# A minibinder against a Xanthomonadaceae SCPU domain

The starting design is a 63-residue minibinder that lays its C-terminal strand alongside the last strand of an SCPU domain-containing protein from Xanthomonadaceae. All structures and binding outcomes here are computed predictions, not measurements.

Target: MNAHHTPAIGTAVGLRHRCRGSVRMSGLRLGAWLLAVGGLVPALPAQAASDPVCRVDISGAQIAFGTYDPLSSLPLDAAGAIDVVCDKNNVVVRVELDRGDGGSYLPRQMRSGAQTLAYNLYVDSARSSVFGDGAGGTQAGMGITSAIGGGEFRARVPVYGRIAPGLDAAFGSYSDHINVTVAF

Starting binder: MYRYFKTKEGEVAAVENENGIAYIGPPAPEEDLEEVSEEEFFRLLAEYLRRRGARELFFRIDI

Predicted complex (target, then binder):
């Protein structure tokens, strides 16, 4: 008779219903294989549950501005999203965008050959915070997964774009390339 | 609209929106949560992810 059947306890605190389950599983990707060695099968040490496994769905990530009319007094806006789909709920993801080919966040530039057209990408729909990596006057994006069915959980991180009105845009087809980092 | 929280010990802790609260790491008792600005939360989150060795995915999008 050991006292180990004393119910656990303070621990229960972390079990508030809304706690994320500990994110874990057998993997362990890393060492998981346990190098193991030998032995066989040792039960893994009391590791936390496995880390989440996520992938990116970029089907909505294209930001297409359409045709820019330099004579319009209105900005040209576009939007898209980066979707991160994971096997666990309540996964917090951080998203960073780089400066693009023009090398600057303030502003970013699309190019058509040697011609440039200033634009930017924002974390918010009001387009007040430049979406970058958190440095240089920019802000990173964030998302948290929620259920979408089928055992999958999605964090949708919106991306808002704007080309200001009245820019001197030479004729051409403009584009840029943005490297994205998602950390989870 | 999100609300952001850290623990009294200064660790990134939780994010709350209209659907509820999501904890980062082990859940903390409500009395240990302190609300912080979005800027401070993102700094703490970045540090937490770095210490934990968070996984990163890299890809490119075209504009």
């Amino acid at each position: 008779m050991n006292a180990h059947h004393t119910p656990a306890i303070g621990t229960a605190v972390g079990l508030r219903h809304r706690c994320r389950g500990s994110v874990r599983m057998s993997g362990l990707r890393l060492g998981a294989w346990l190098l193991a060695v030998g032995g066989l099968v040792p039960a893994l040490p009391a590791q936390a549950a496995s880390d989440p496994v996520c992938r990116v769905d970029i089907s909505g990530a294209q930001i297409a501005f359409g045709t820019y009319d330099p004579l319009s007094s209105l900005p040209l806006d576009a939007a898209g999203a980066i979707d991160v789909v994971c096997d666990k709920n309540n996964v917090v993801v951080r998203v960073e965008l780089d400066r693009g080919d023009g090398g600057s966040y303030l502003p970013r530039q699309m190019r058509s050959g040697a011609q440039t057209l200033a634009y930017n990408l924002y974390v918010d729909s009001a387009r007040s915070s430049v979406f970058g990596d958190g440095a240089g006057g920019t802000q990173a994006g964030m998302g948290i997964t929620s259920a979408i069915g089928g055992g999958e959980f999605r964090a949708r991180v919106p991306v808002y774009g704007r080309i200001a009105p009245g820019l001197d845009a030479a004729f051409g087809s403009y584009s840029d390339h943005i490297n994205v980092t998602v950390a989870f | 609209m999100y609300r952001y929280f850290k623990t009294k010990e200064g660790e990134v802790a939780a994010v709350e929106n209209e659907n509820g609260i999501a904890y980062i790491g082990p859940p903390a008792p409500e009395e240990d949560l302190e609300e912080v600005s979005e800027e401070e939360f993102f700094r703490l989150l970045a540090e937490y992810l770095r210490r934990r060795g968070a996984r990163e995915l890299f890809f490119r999008i075209d504009i």

Binder residues 55, 57, 59, 61 and 63 form backbone hydrogen bonds with target Phe184, Val182, Val180, Ile178 and Asp176, respectively. The binder's helix and earlier strands cover a second patch, around target Val92, Arg94, Met142 and Ile144. Each mutant is compared with the best design so far, called the reference. Substitutions are always in the binder.

## 1. Ile24 to Val, Asp62 to Glu

Ile24 rests on target Val92, while Asp62 only grazes the region around target His177. This mutant is predicted to be a stronger binder and becomes the reference. Val24 keeps its contact, and Glu62 lies against target Ser175 and His177. The extra reach may help, though neither substitution is tested alone.

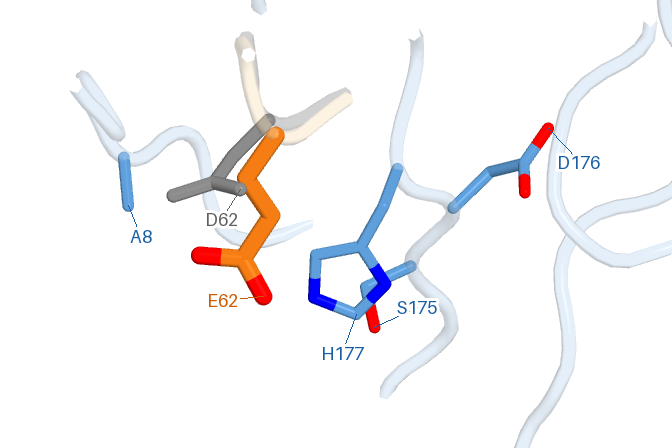
Asp62 to Glu, with the old side chain gray, the new one orange, and target residues including Ser175 and His177 blue. Only one of the repeated predictions is pictured each time, with dashes for its possible hydrogen bonds; the description keeps to bonds found in a majority of the models.

## 2. Glu38 to Leu, Phe58 to Gln, Glu62 to Trp

Glu38 skims target Gln139, Phe58 covers target Thr181, and Glu62 meets target Ser175 and His177. The modelled complex is far less stable. No reliable pose emerges, so contacts cannot tell us which substitution is responsible.

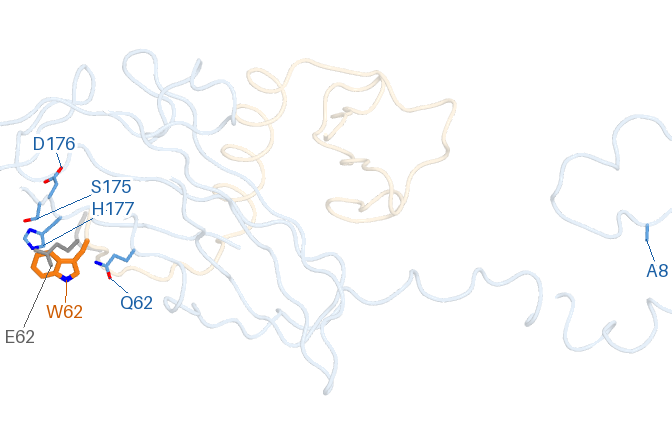
Glu62 to Trp, with target Ser175, Asp176 and His177.

## 3. Gly53 to Ser, Ala54 to Val, Arg55 to Thr

Loop residues Gly53 and Ala54 hardly reach the target, whereas Arg55 pairs with target Phe184 and forms a salt bridge with target Asp51. The model suggests that these substitutions greatly hinder recognition, and it cannot place the binder with confidence. Threonine cannot make that salt bridge, and replacing glycine may also strain the loop.

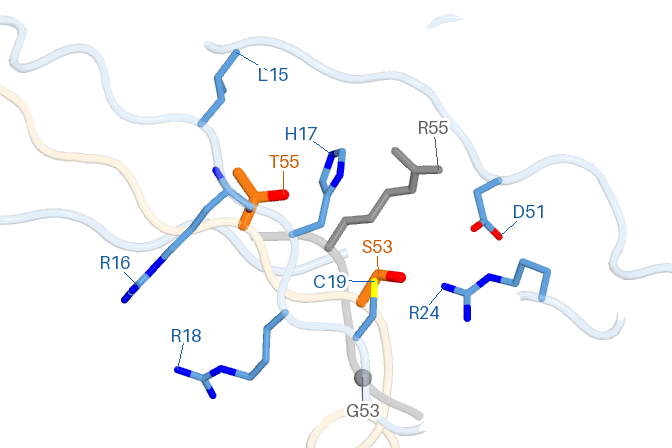
Arg55 to Thr and Gly53 to Ser, laid onto the earlier pose near target Arg24 and Asp51.

## 4. Arg52 to Lys, Leu57 to Phe

Arg52, on the helix, hydrogen-bonds to the backbone of target Phe184, and Leu57 nestles among target Cys54, Arg55, Val56 and Phe184. Binding is expected to fall. In the shifted pose, Lys52 loses the hydrogen bond and Phe57 no longer touches target Cys54 or Arg55. Either the shorter lysine or the bulkier ring could be responsible.

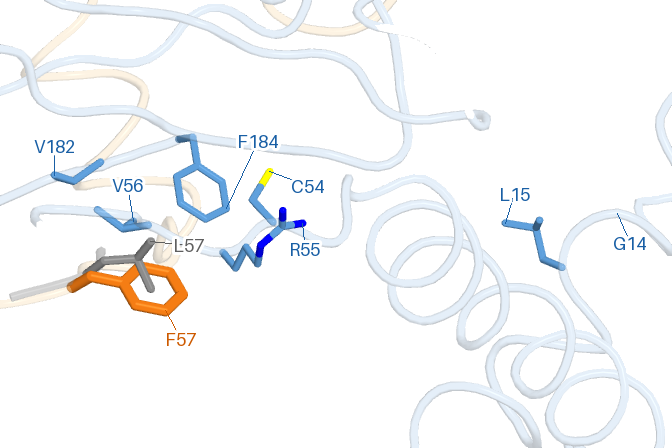
Leu57 to Phe, with target Cys54, Val56 and Phe184.

## 5. Phe41 to Tyr, Arg55 to Lys

Phe41 brushes target Met142 from the helix, and Arg55 ion-pairs with target Asp51. The mutant is predicted to be a weaker binder. Tyr41 sits more fully on Met142, while Lys55 stays beside Asp51 without the salt bridge, a plausible source of the loss.

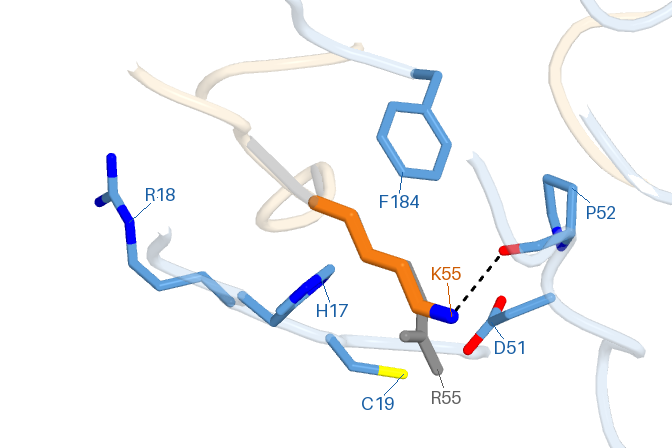
Arg55 to Lys, with target Asp51 and Phe184.

## 6. Val15 to Tyr, Leu57 to Phe, Ile63 to Asn

Val15 touches target Ile144, and Leu57 sits by target Val56 and Phe184. The binder's terminal Ile63 occupies a pocket of target Ile63, Phe65, Tyr119, Leu121 and Ile178. The computed complex is far less stable, with no dependable pose. An amide probably suits that hydrophobic pocket poorly, though the two new rings may contribute.

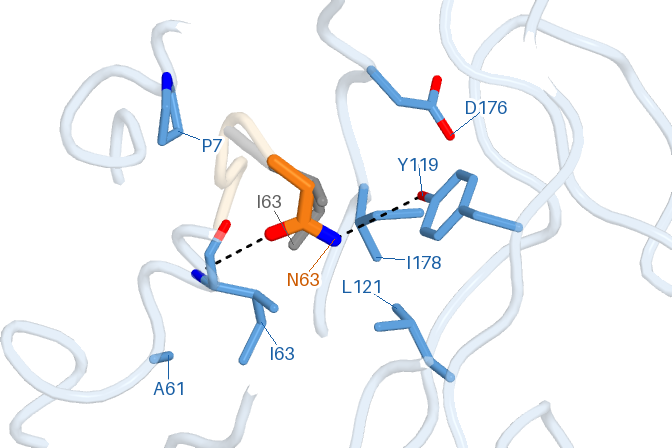
Ile63 to Asn, with target Tyr119, Leu121 and Ile178.

## 7. Phe42 to Leu, Ala46 to Arg

On the helix, Phe42 covers target Ala140 and Met142, and Ala46 touches target Arg94. The model suggests greatly enhanced recognition, and this mutant becomes the reference.

The pose shifts. Leu42 meets target Gln139 and Met142, and its backbone hydrogen-bonds to target Arg94. Arg46 forms a salt bridge with target Glu96, which may offset the like charge of nearby Arg94. Binder Arg52 also gains a salt bridge to target Asp51. The helix seems better seated, with credit going to the pair.

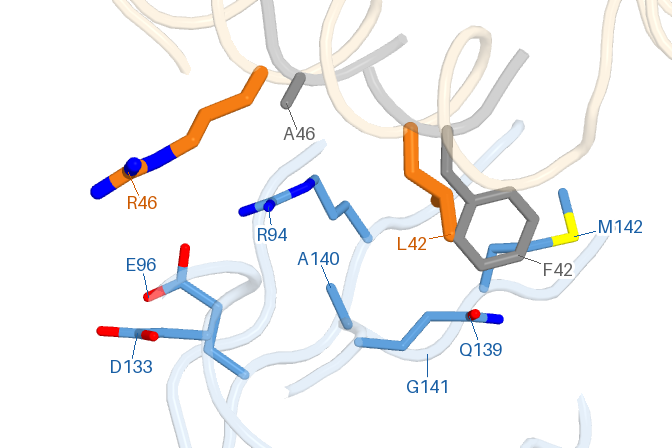
Phe42 to Leu and Ala46 to Arg, with target Arg94, Glu96 and Met142.

## 8. Tyr4 to Met, Leu45 to Ile

Tyr4, in the first strand, lies on target Met142, and Leu45 leans on target Arg94. The model expects binding to fall sharply. Both contacts survive and Ile45 adds target Val92, but the binder moves, losing hydrogen bonds to target Gln139 and Arg94, along with its Arg52 salt bridge. Beta-branching within the helix may disturb the fit.

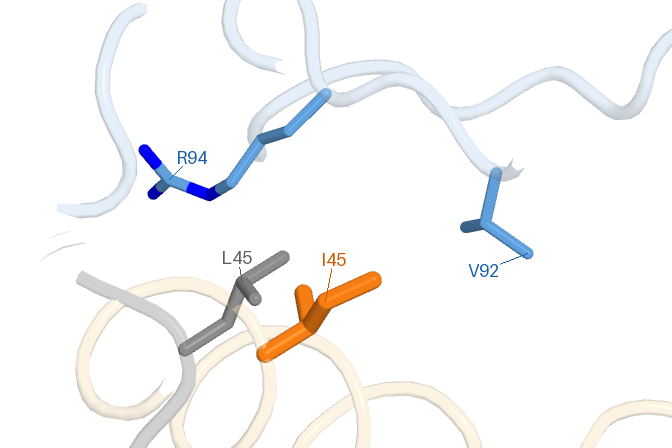
Leu45 to Ile, with target Val92 and Arg94.

## 9. Val15 to Leu, Ile21 to Ser, Glu62 to Pro

Val15 contacts target Met142 and Ile144, Ile21 grazes target Asn90, and Glu62 lies against target Ser175 and His177. This is predicted to be a far weaker binder. Leu15 keeps its partners, but Pro62 makes only glancing contact, and the displaced binder loses its Arg52 salt bridge. Proline is the natural suspect, since it tends to distort strands.

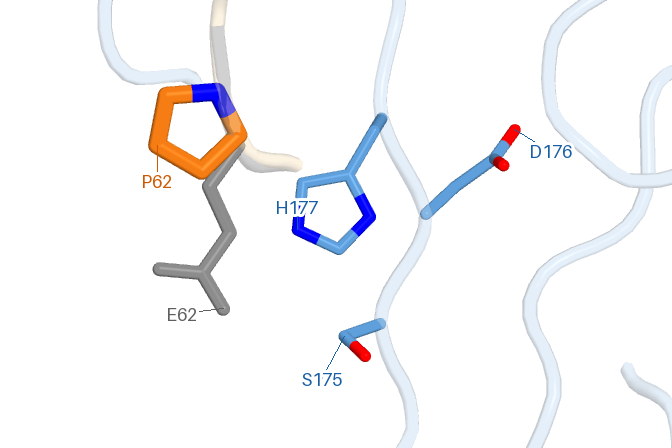
Glu62 to Pro, with target Ser175, Asp176 and His177.

## 10. Ala22 to Val, Leu49 to Glu

Ala22 touches target Asn90, while Leu49, on the helix, covers target Ala183 and Phe184. The modelled complex is far less stable. Val22 adds target Ile144, and Glu49 trades the hydrophobic contacts for a salt bridge with target Arg94. The binder shifts, losing its Leu42 hydrogen bond and Arg52 salt bridge. The new charge pairing apparently cannot repay those losses.

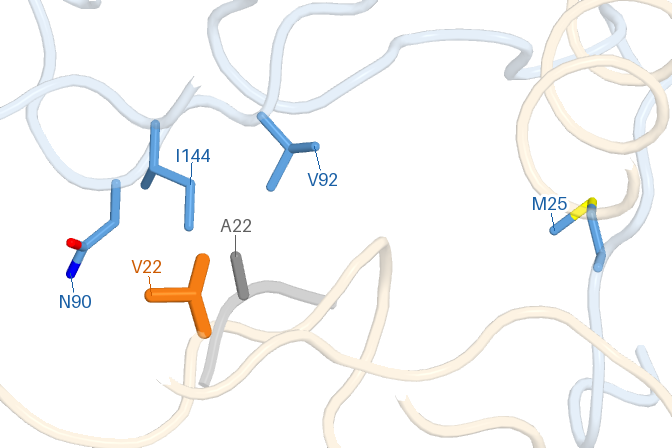
Ala22 to Val, with target Asn90 and Ile144.

## 11. Arg55 to Lys, Ile63 to Asp

At opposite ends of the pairing strand, Arg55 bridges to target Asp51 and Ile63 fills the hydrophobic pocket. The model suggests severely hindered recognition. Both positions keep their backbone pairing, but Lys55 loses the salt bridge. Asp63 hydrogen-bonds to target Tyr119 and abandons the other hydrophobic partners. A charge in this pocket is probably costly.

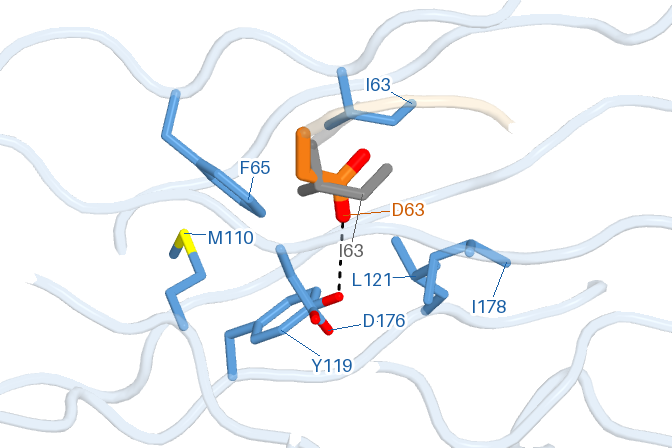
Ile63 to Asp, with target Phe65, Tyr119 and Leu121.

## 12. Val24 to Glu, Leu49 to Lys, Phe58 to Pro

Val24 rests on target Val92, Leu49 on target Ala183 and Phe184, and Phe58 on target Thr181. Binding is expected to drop steeply. In the altered pose, Glu24 and Pro58 nearly lose contact, while Lys49 keeps its partners and hydrogen-bonds to the Val92 backbone. A mid-strand proline and charges facing nonpolar surface are both plausible liabilities.

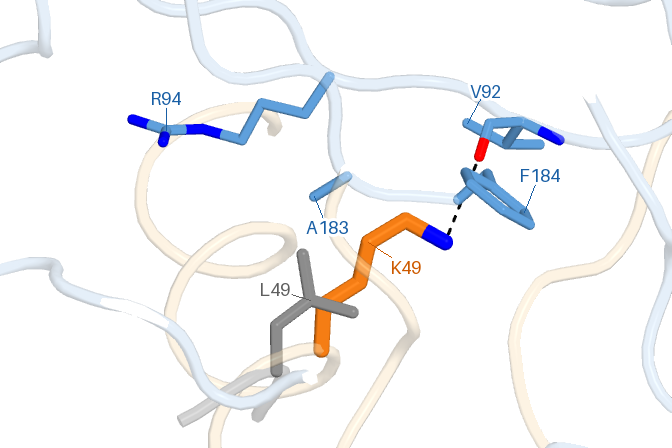
Leu49 to Lys, with target Val92, Ala183 and Phe184.

## 13. Arg46 to Lys, Leu49 to Ile, Leu57 to Val

Arg46 pairs with target Glu96, and both leucines touch target Phe184. The mutant is predicted to be a far weaker binder, and its placement is too uncertain for contacts to explain why. Each substitution is chemically conservative, so length and shape may matter here.

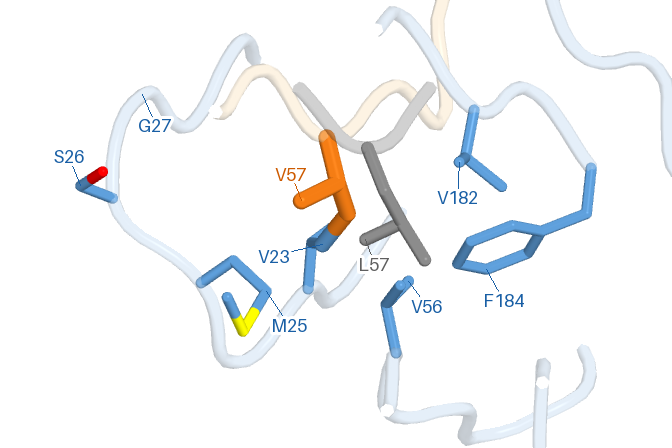
Leu57 to Val, with target Val56, Val182 and Phe184.

## 14. Tyr23 to Arg, Val24 to Ser

In the third strand, Tyr23 has no consistent partner and Val24 touches target Val92. The computed complex is less stable. Arg23 skims target Asn90 and Val92, and Ser24 keeps its contact, but the binder shifts and loses its Arg52 salt bridge. Serine may be a poorer match for the nonpolar valine.

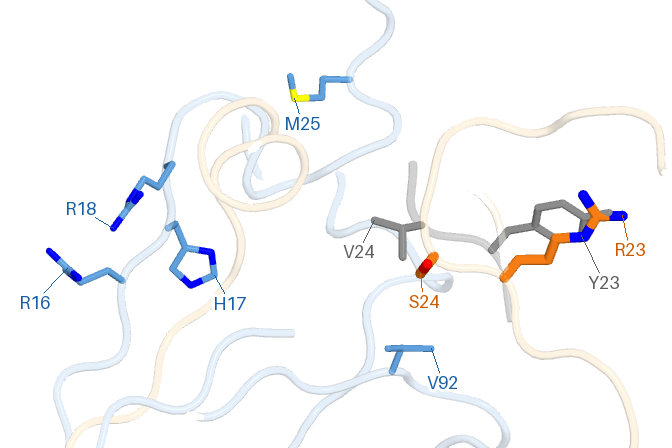
Tyr23 to Arg and Val24 to Ser, with target Met25 and Val92.

## 15. Ile21 to Leu, Tyr23 to Gln, Leu42 to Phe

Ile21 and Tyr23 make little contact, whereas Leu42 engages target Arg94, Gln139 and Met142. The model suggests poorer recognition. Phe42 returns to target Ala140 and Met142, and both its backbone hydrogen bond and the binder's Arg52 salt bridge are absent. Leu21 and Gln23 remain peripheral, which points toward leucine being useful at 42 without proving it.

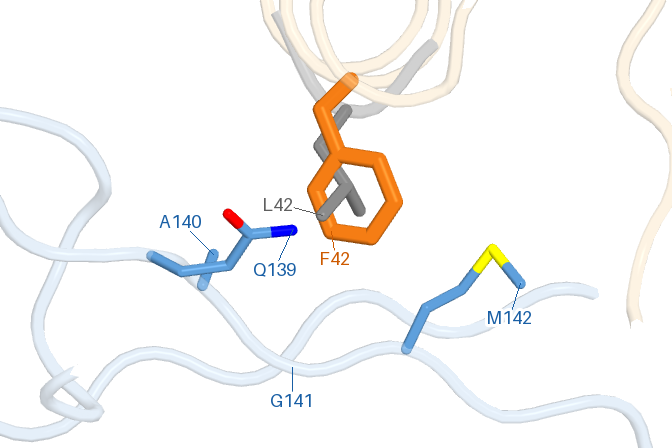
Leu42 to Phe, with target Gln139, Ala140 and Met142.

## 16. Tyr2 to Arg, Phe58 to Leu, Ile63 to Val

Tyr2 lies over target Met142 and Ile144, Phe58 covers target Thr181, and Ile63 fills the pocket. Binding is expected to rise, and this mutant becomes the reference. Arg2 and Leu58 keep the same partners, while Val63 retains target Ile63, Phe65 and Tyr119. With a shift in pose, binder Phe59 reaches target Val182, but the contacts offer no clear explanation for the gain.

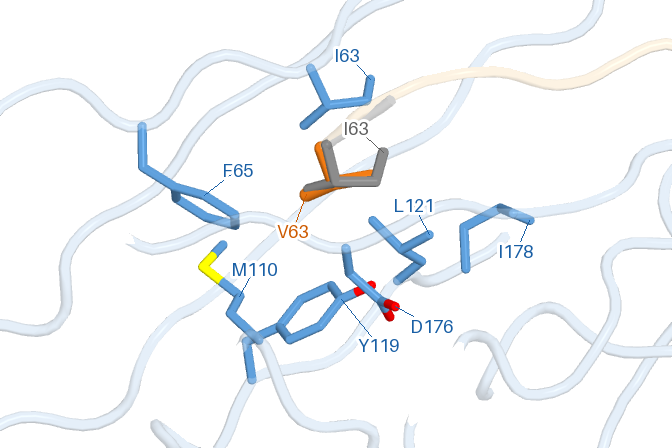
Ile63 to Val, with target Ile63, Phe65 and Tyr119.

## What this target wants

The best design combines mutants 1, 7 and 16, carrying Arg2, Val24, Leu42, Arg46, Leu58, Glu62 and Val63. It is predicted to bind far better than the start, with a confidently modelled interface.

Final binder: MRRYFKTKEGEVAAVENENGIAYVGPPAPEEDLEEVSEEEFLRLLREYLRRRGARELLFRIEV

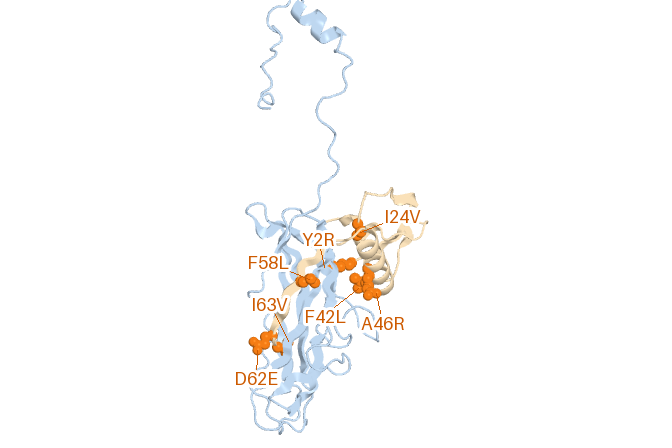
The final complex, with the target pale blue, the binder pale orange, and side chains that differ from the start as orange spheres.

The predictions favor a regular binder strand paired with target residues 176 to 184, presenting hydrophobic side chains at 57, 59, 61 and 63. Leucine is preferred at 57 and valine or isoleucine at 63; Phe59 and Ile61 are never varied. Binder Arg52 and Arg55 suit the region around target Asp51 and Phe184, and Glu62 sits well against target His177.

On the helix, the predictions favor leucines at 42, 45 and 49, with Arg46 reaching target Glu96. Small nonpolar residues at binder positions 15 and 24 cover target Met142, Ile144 and Val92.

They disfavor proline in the pairing strand, polar residues at 24 or 63, charge at 49, and lysine in place of the arginines at 46, 52 and 55. Because every mutant combines substitutions, these preferences for individual positions remain inferences.